Side-chain replacements in a minibinder against a MarR-type protein

The target was an HTH marR-type domain-containing protein, possibly represented by a single domain. Its site comprised a helical face, neighbouring strands and loops.

Target sequence: MTSRKEELRKVTYGTFSLTQEFRKIQALRKDYDRTAFDILILISSRKRMRPSDIAAALQLNPSSITRRMQALLQEGLVSAEIDPSDQRSSLIALTQNGEEALERYFVRSVDTNDRLLENWSDEELKAFASMLSRYSEALKGWRLGQHPEQKEK

Starting 71-residue minibinder: SREDLEEFIEFARAFAADPEHDDDDRELFRIILEAVDEGPSDAEIRRMGRSVLRGVARGTPEGRRLLRALA

This is the structural model for those sequences.
């Protein structure tokens, strides 16, 4: 008989291990600006954001957002739009090129997972995808309950 | 043309220097101006300029003219 507490410990240690592994992978890909793609992912989720709100959401100081925003503008992946609620300010949105770049990133990520999980059964894959999504939503709900000012749209 | 690009750069400097404009909008122009000093091609600067002008100056005749001029 497996206790609920024992299974919760496995979840806890598993998420620590996963986080550490992602950090190691990011360190290996120094020629790949992960923060720039985090910005694209965030904007894709929220559609349009002020530069200052992007910096706050990703916990970036102004100089970090400046450098990444410069790269995204230079590559044509983002563009400014008028804020309908405040015509004196602008919102950053993905361009068509930005949407395509993000799509290519996700396709490559799916291909990588295909190789990582090649020995998993279809049933295992379906179960993992379902449980990962449920856990991610639970974490999001807990986080929003701790910090109501950071609610997502 | 280079004359259009130089006109855009002058506009961007004036915009970023004017405290009556929104801080985020001013920052977007500073980002471009810093890139100009670091040597990207004229085509890259035009792309950055169009990207920012779409939101910041889209509603003004000067902004729309510059947006077209940088095409």
């Amino acid at each position: 008989m497996t206790s609920r507490k024992e299974e919760l410990r496995k979840v806890t240690y598993g998420t620590f291990s996963l986080t550490q592994e992602f950090r190691k992978i990011q360190a290996l890909r120094k020629d790949y600006d992960r923060t720039a793609f985090d910005i694209l992912i965030l904007i894709s989720s929220r559609k349009r954001m002020r530069p200052s709100d992007i910096a706050a959401a990703l916990q970036l100081n102004p100089s970090s957002i400046t450098r990444r925003m410069q790269a995204l503008l230079q590559e044509g992946l983002v563009s400014a739009e008028i804020d309908p609620s405040d015509q004196r300010s602008s919102l950053i949105a993905l361009t068509q090129n930005g949407e395509e770049a993000l799509e290519r990133y996700f396709v490559r990520s799916v291909d990588t997972n295909d190789r990582l999980l090649e020995n998993w059964s279809d049933e295992e894959l379906k179960a993992f995808a379902s449980m990962l999504s449920r856990y991610s939503e639970a974490l999001k709900g807990w986080r929003l309950g701790q910090h109501p000012e950071q609610k997502e749209k | 043309s280079r004359e259009d690009l130089e006109e855009f750069i002058e506009f961007a400097r004036a915009f970023a220097a004017d405290p009556e404009h929104d801080d985020d909008d001013r920052e977007l122009f500073r980002i471009i101006l810093e890139a100009v000093d670091e040597g990207p091609s004229d085509a890259e600067i035009r792309r950055m300029g169009r990207s920012v002008l779409r939101g910041v100056a889209r509603g003004t005749p000067e902004g729309r003219r510059l947006l077209r001029a940088l095409a």

All structures and binding effects described here were predicted by computation rather than measured in a laboratory. Each mutant carried two replacements in the binder and was compared with the parent sequence, meaning the best design up to that point. Replacements were carried forward only where stated.

1. R47D/M48Q changed binder helix 3, where R47 hydrogen-bonded to the backbone of target Q74 and M48 lay against target Q70, L73 and Q74. The mutant was predicted to bind more loosely than the parent sequence. It could not be placed reliably on the target. Aspartate may have been too short for the bond, or glutamine too polar for the patch.

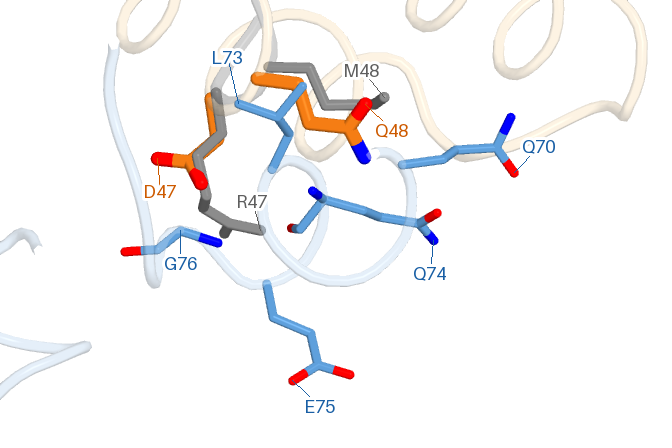
R47D/M48Q overlaid on the parent pose near target Q70, L73 and Q74, with old side chains gray, new ones orange and target residues blue. Throughout, dashed lines are the polar contacts of just the one model drawn; the text counts only contacts that most of the models share.

2. E34R/V52F replaced a glutamate that grazed target T66 and Q70 and a valine resting on target L73. Predicted binding went down. No dependable pose emerged, perhaps because the ring crowded the valine's space or the charge reversal was unfavorable.

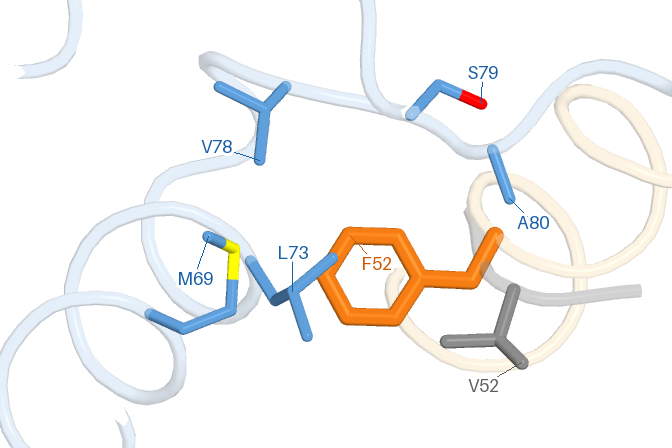
V52F overlaid on the parent pose near target M69, L73 and V78.

3. E38K/S51T altered E38, which brushed target Q70, and S51, whose backbone hydrogen-bonded to target strand residues S79 and A80. Benchmarked against the parent sequence, the mutant ranked lower for predicted binding. Its contacts were uncertain, but threonine's extra methyl group might have hindered the close approach of the backbones.

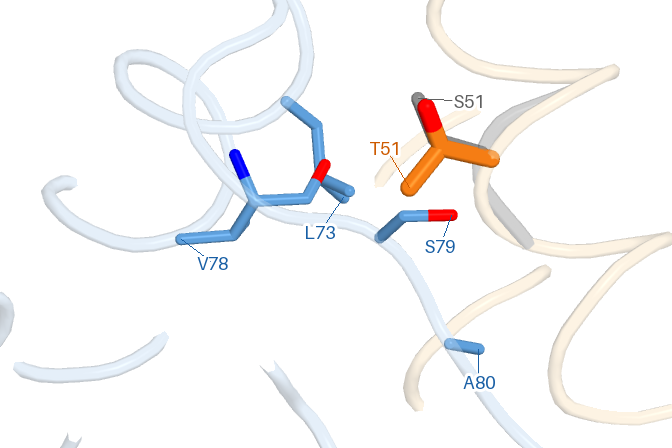
S51T overlaid on the parent pose near target V78, S79 and A80.

4. D22L/M48N replaced a loop aspartate salt-bridged to target R50 and the methionine covering target Q70, L73 and Q74. Following these replacements, the target was expected to be bound worse than by the parent sequence. No clear binding mode was found. Leucine could not form the salt bridge, and asparagine lacked methionine's nonpolar reach, so either could have been responsible.

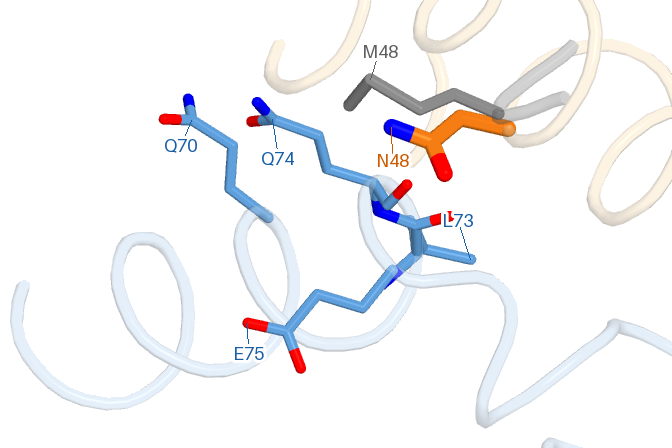
M48N overlaid on the parent pose near target Q70, L73 and Q74.

5. I31L/R54P changed I31, seated against target M69 and Q70, and R54, at the fringe of target S79, A80 and I82. The computed outcome was a likely looser binder. Its placement was unresolved. Proline may have disturbed binder helix 3, and leucine's different branching may have fitted less well.

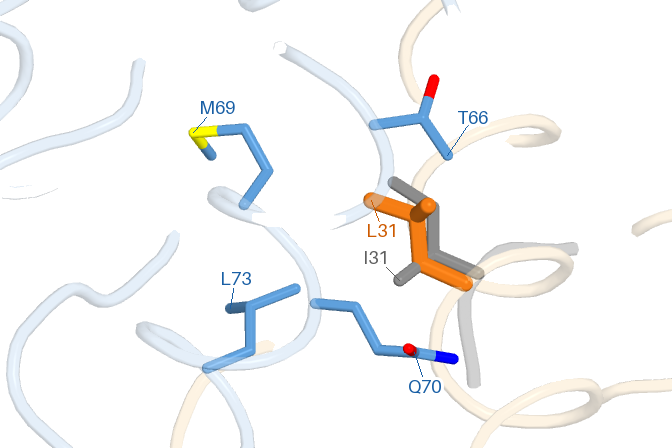
I31L beside target T66, M69, Q70 and L73.

6. F15Y/V56A involved a helix 1 phenylalanine with no persistent target contact and a loop valine that skimmed target S90. Predicted binding went up, and the mutant became the parent sequence. Binder Y15 still had no steady partner, A56 lightly touched target A80 and S90, and binder G55 lost its backbone hydrogen bond to target A80. These contacts did not explain the gain.

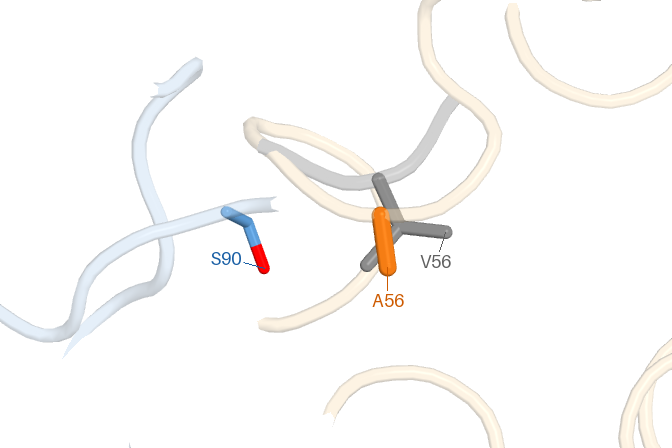
V56A beside target S90.

7. E34R/A56N changed two marginal contacts, E34 near target T66 and Q70, and A56 near target A80 and S90. Against the parent sequence, it ranked lower for modelled binding. Binder R34 remained marginal, while N56 met target Q87 and hydrogen-bonded with target R88 and S90. However, binder I31 lost its backbone bond to target Q70, and binder E44 its packing on target Q74. The new loop contacts may have come at the expense of those on the helical face.

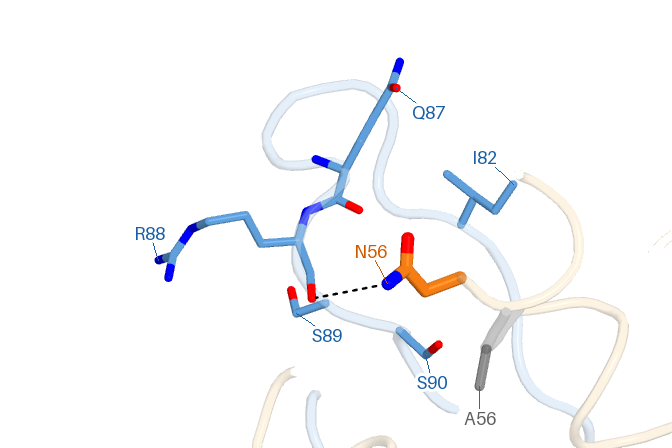
A56N beside target Q87, R88, S89 and S90.

8. E34K/R54E reversed two charges, at E34 bordering target T66 and Q70, and at R54 skirting the target strand from S79 to I82. Predicted binding fell sharply. No trustworthy pose was obtained, though a glutamate at binder position 54 could have been repelled by target E81.

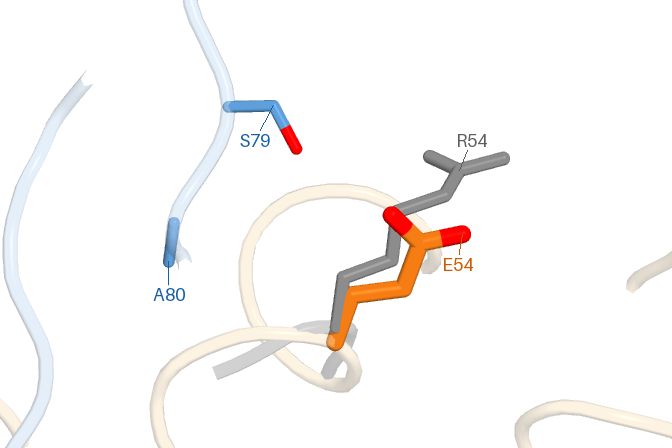
R54E overlaid on the parent pose near target S79 and A80.

9. E44D/A56M shortened the glutamate lying against target Q74 and enlarged the alanine next to target A80 and S90. With these replacements, the target was expected to be bound far worse. The complex was poorly defined. Methionine may have been too bulky beside the strands, although the shorter acid could also have contributed.

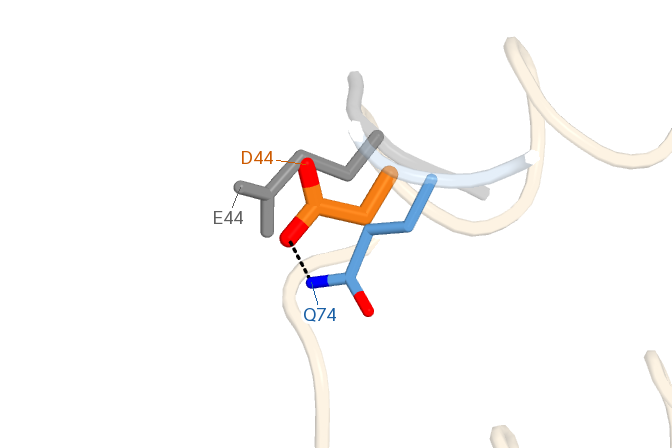
E44D beside target Q74.

10. D24A/R54Y replaced D24, which formed a salt bridge with target R50 and hydrogen bonds to the backbone and side chain of target S52, along with R54 at the edge of the target strand. The mutant was predicted to be a much looser binder than the parent sequence. It had no reliable placement, plausibly because alanine could supply none of the carboxylate's interactions.

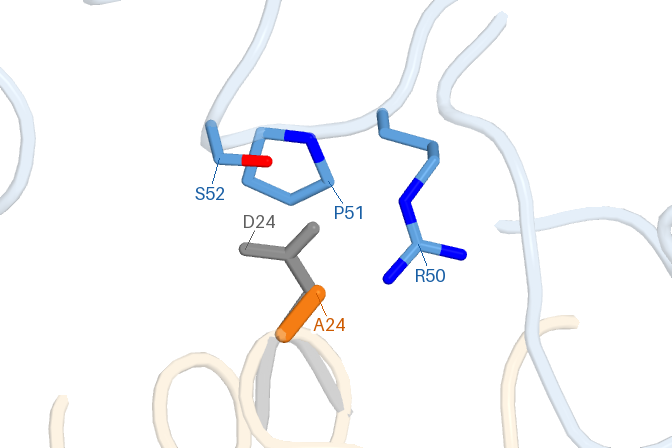
D24A overlaid on the parent pose near target R50, P51 and S52.

11. L28Y/I31M changed binder helix 2, where L28 nestled against target P51 and I92, and I31 against target T66, M69 and Q70. Compared with the parent sequence, it ranked far lower for computed binding. New contacts could not be assigned. This largely nonpolar surface probably suited compact, branched side chains better than longer ones.

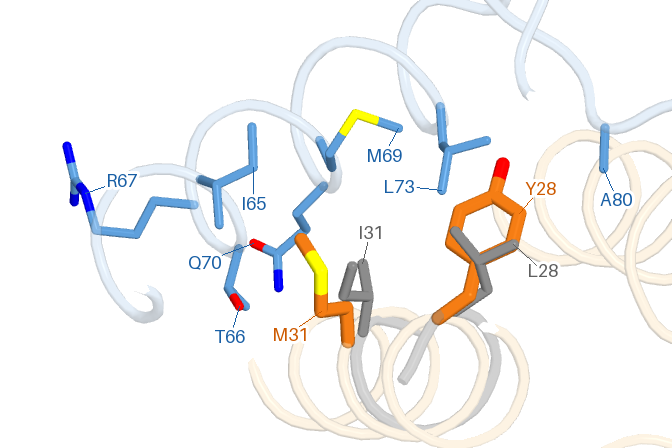
L28Y/I31M overlaid on the parent pose near target T66, M69, Q70 and L73.

12. L28K/E44A replaced the same leucine on target P51 and I92, and the glutamate on target Q74. Predicted binding dropped steeply. The pose was uncertain, but burying a lysine charge among nonpolar residues would likely have been costly.

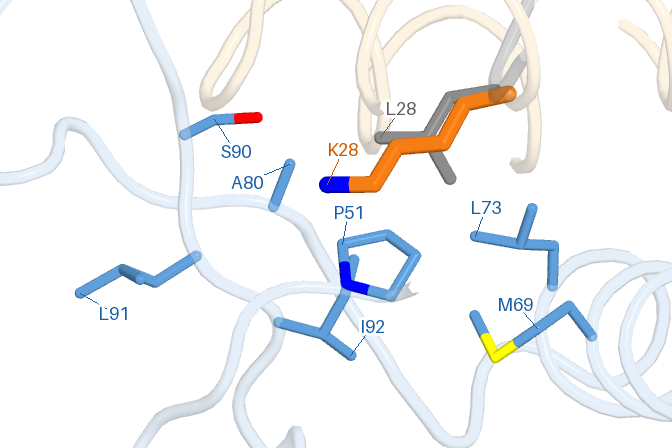
L28K overlaid on the parent pose near target P51, M69 and I92.

13. D22N/R47P altered the binder's partners for target R50 and the backbone of target Q74, respectively. Afterwards, the target was expected to be bound much worse than by the parent sequence. No convincing complex emerged. Asparagine removed the salt bridge's negative charge, while proline lacked arginine's hydrogen-bond donors and may have kinked binder helix 3.

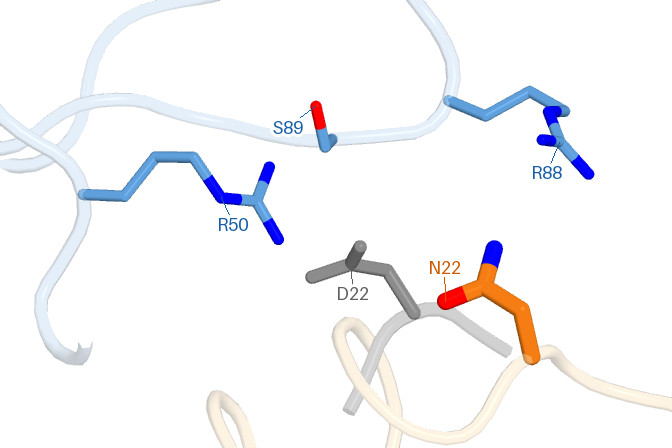
D22N overlaid on the parent pose near target R50, R88 and S89.

14. E34D/E62R shortened the acid grazing target T66 and Q70 and reversed a helix 4 charge that had no steady target contact. The mutant was predicted to bind more tightly and became the parent sequence. Contacts were essentially unchanged and offered no explanation. A preference for an acid at binder position 34 would fit the poorer arginine and lysine mutants, but no replacement there was tested alone.

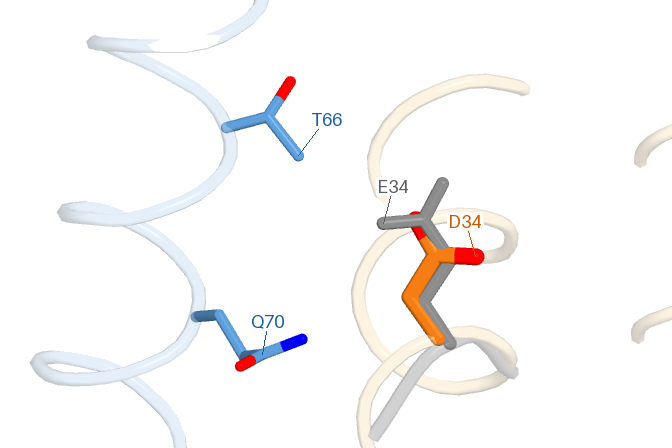
E34D beside target T66 and Q70.

15. E38L/P40A replaced E38, by then without a lasting target contact, and a loop proline resting on target Q74. Predicted binding rose, and both replacements were kept. Binder L38 brushed target Q70, A40 only grazed target Q74, and E44 no longer packed there. Elsewhere, binder S51 gained a hydrogen bond to the backbone of target V78, and binder A56 settled against target R88 and S89. The binder may have shifted to sit more closely along the strands.

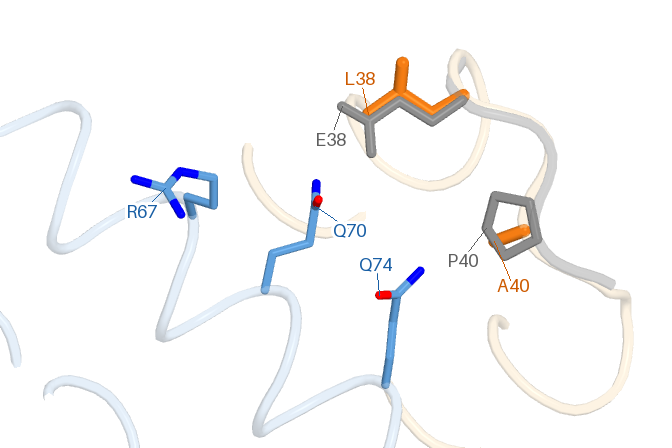
E38L/P40A beside target R67, Q70 and Q74.

16. I31H/G55L changed the isoleucine on target T66, M69 and Q70, and a loop glycine lightly touching target A80, E81, I82 and S90. The prediction was for far looser binding than with the parent sequence. No pose was dependable. Histidine may have been too polar for its patch, or leucine too large for the loop.

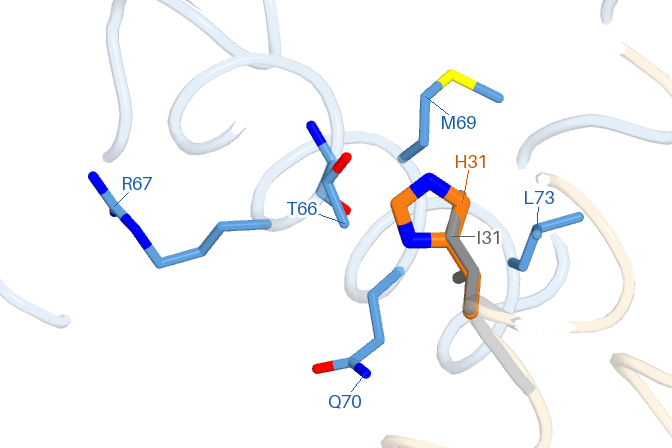
I31H overlaid on the parent pose near target T66, M69 and Q70.

17. E20Q/I31Y neutralized a loop glutamate that skimmed target R88 and replaced the isoleucine on target T66, M69 and Q70. Benchmarked against the parent sequence, it ranked far lower for predicted binding. Its contacts were unresolved. Mutants carrying leucine, methionine, histidine or tyrosine at binder position 31 had all fared worse, suggesting that isoleucine's shape mattered.

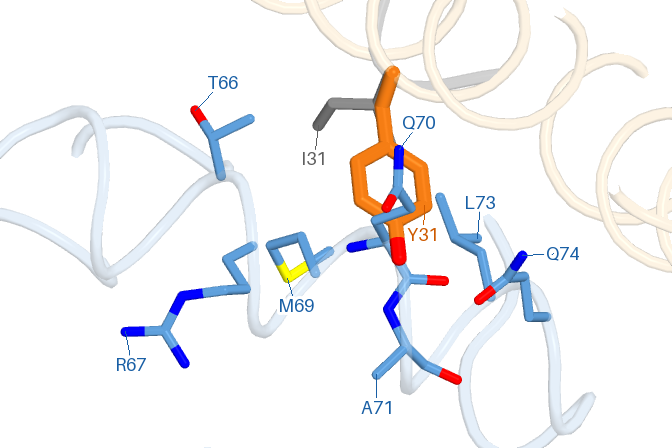
I31Y overlaid on the parent pose near target M69, Q70 and L73.

The best design was mutant 15, which carried F15Y/E34D/E38L/P40A/V56A/E62R. It ranked far above the start for predicted binding, and its interface was modelled with confidence.

Final sequence: SREDLEEFIEFARAYAADPEHDDDDRELFRIILDAVDLGASDAEIRRMGRSVLRGAARGTPRGRRLLRALA

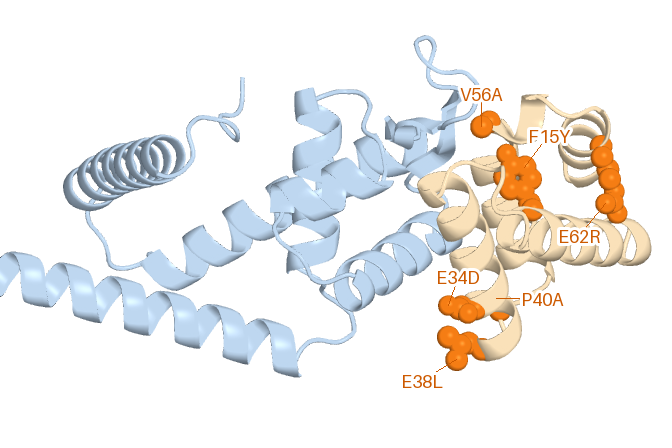
The final complex, with the target pale blue, the binder pale orange and side chains that differ from the start as orange spheres.

The predictions favored a binder with an acidic cluster: D22 and D24 for target R50, D24 also for target S52, D25 for target S90, and E27 for target T66. Beside it they favored aliphatic side chains, with binder L28 on target P51 and I92, I31 on target M69, and M48 and V52 on target L73. A long R47 reached the backbone of target Q74, while the binder's small S51 and A56 lay close to the target's strands and adjoining loop.

Predicted gains came from changes at or beyond the rim of the interface, although paired replacements left individual effects uncertain. The predictions argued against neutralizing binder D22 or D24, putting rings or charges at the aliphatic positions, adding bulk at 51, 55 or 56, making position 34 positive, or placing proline in helix 3.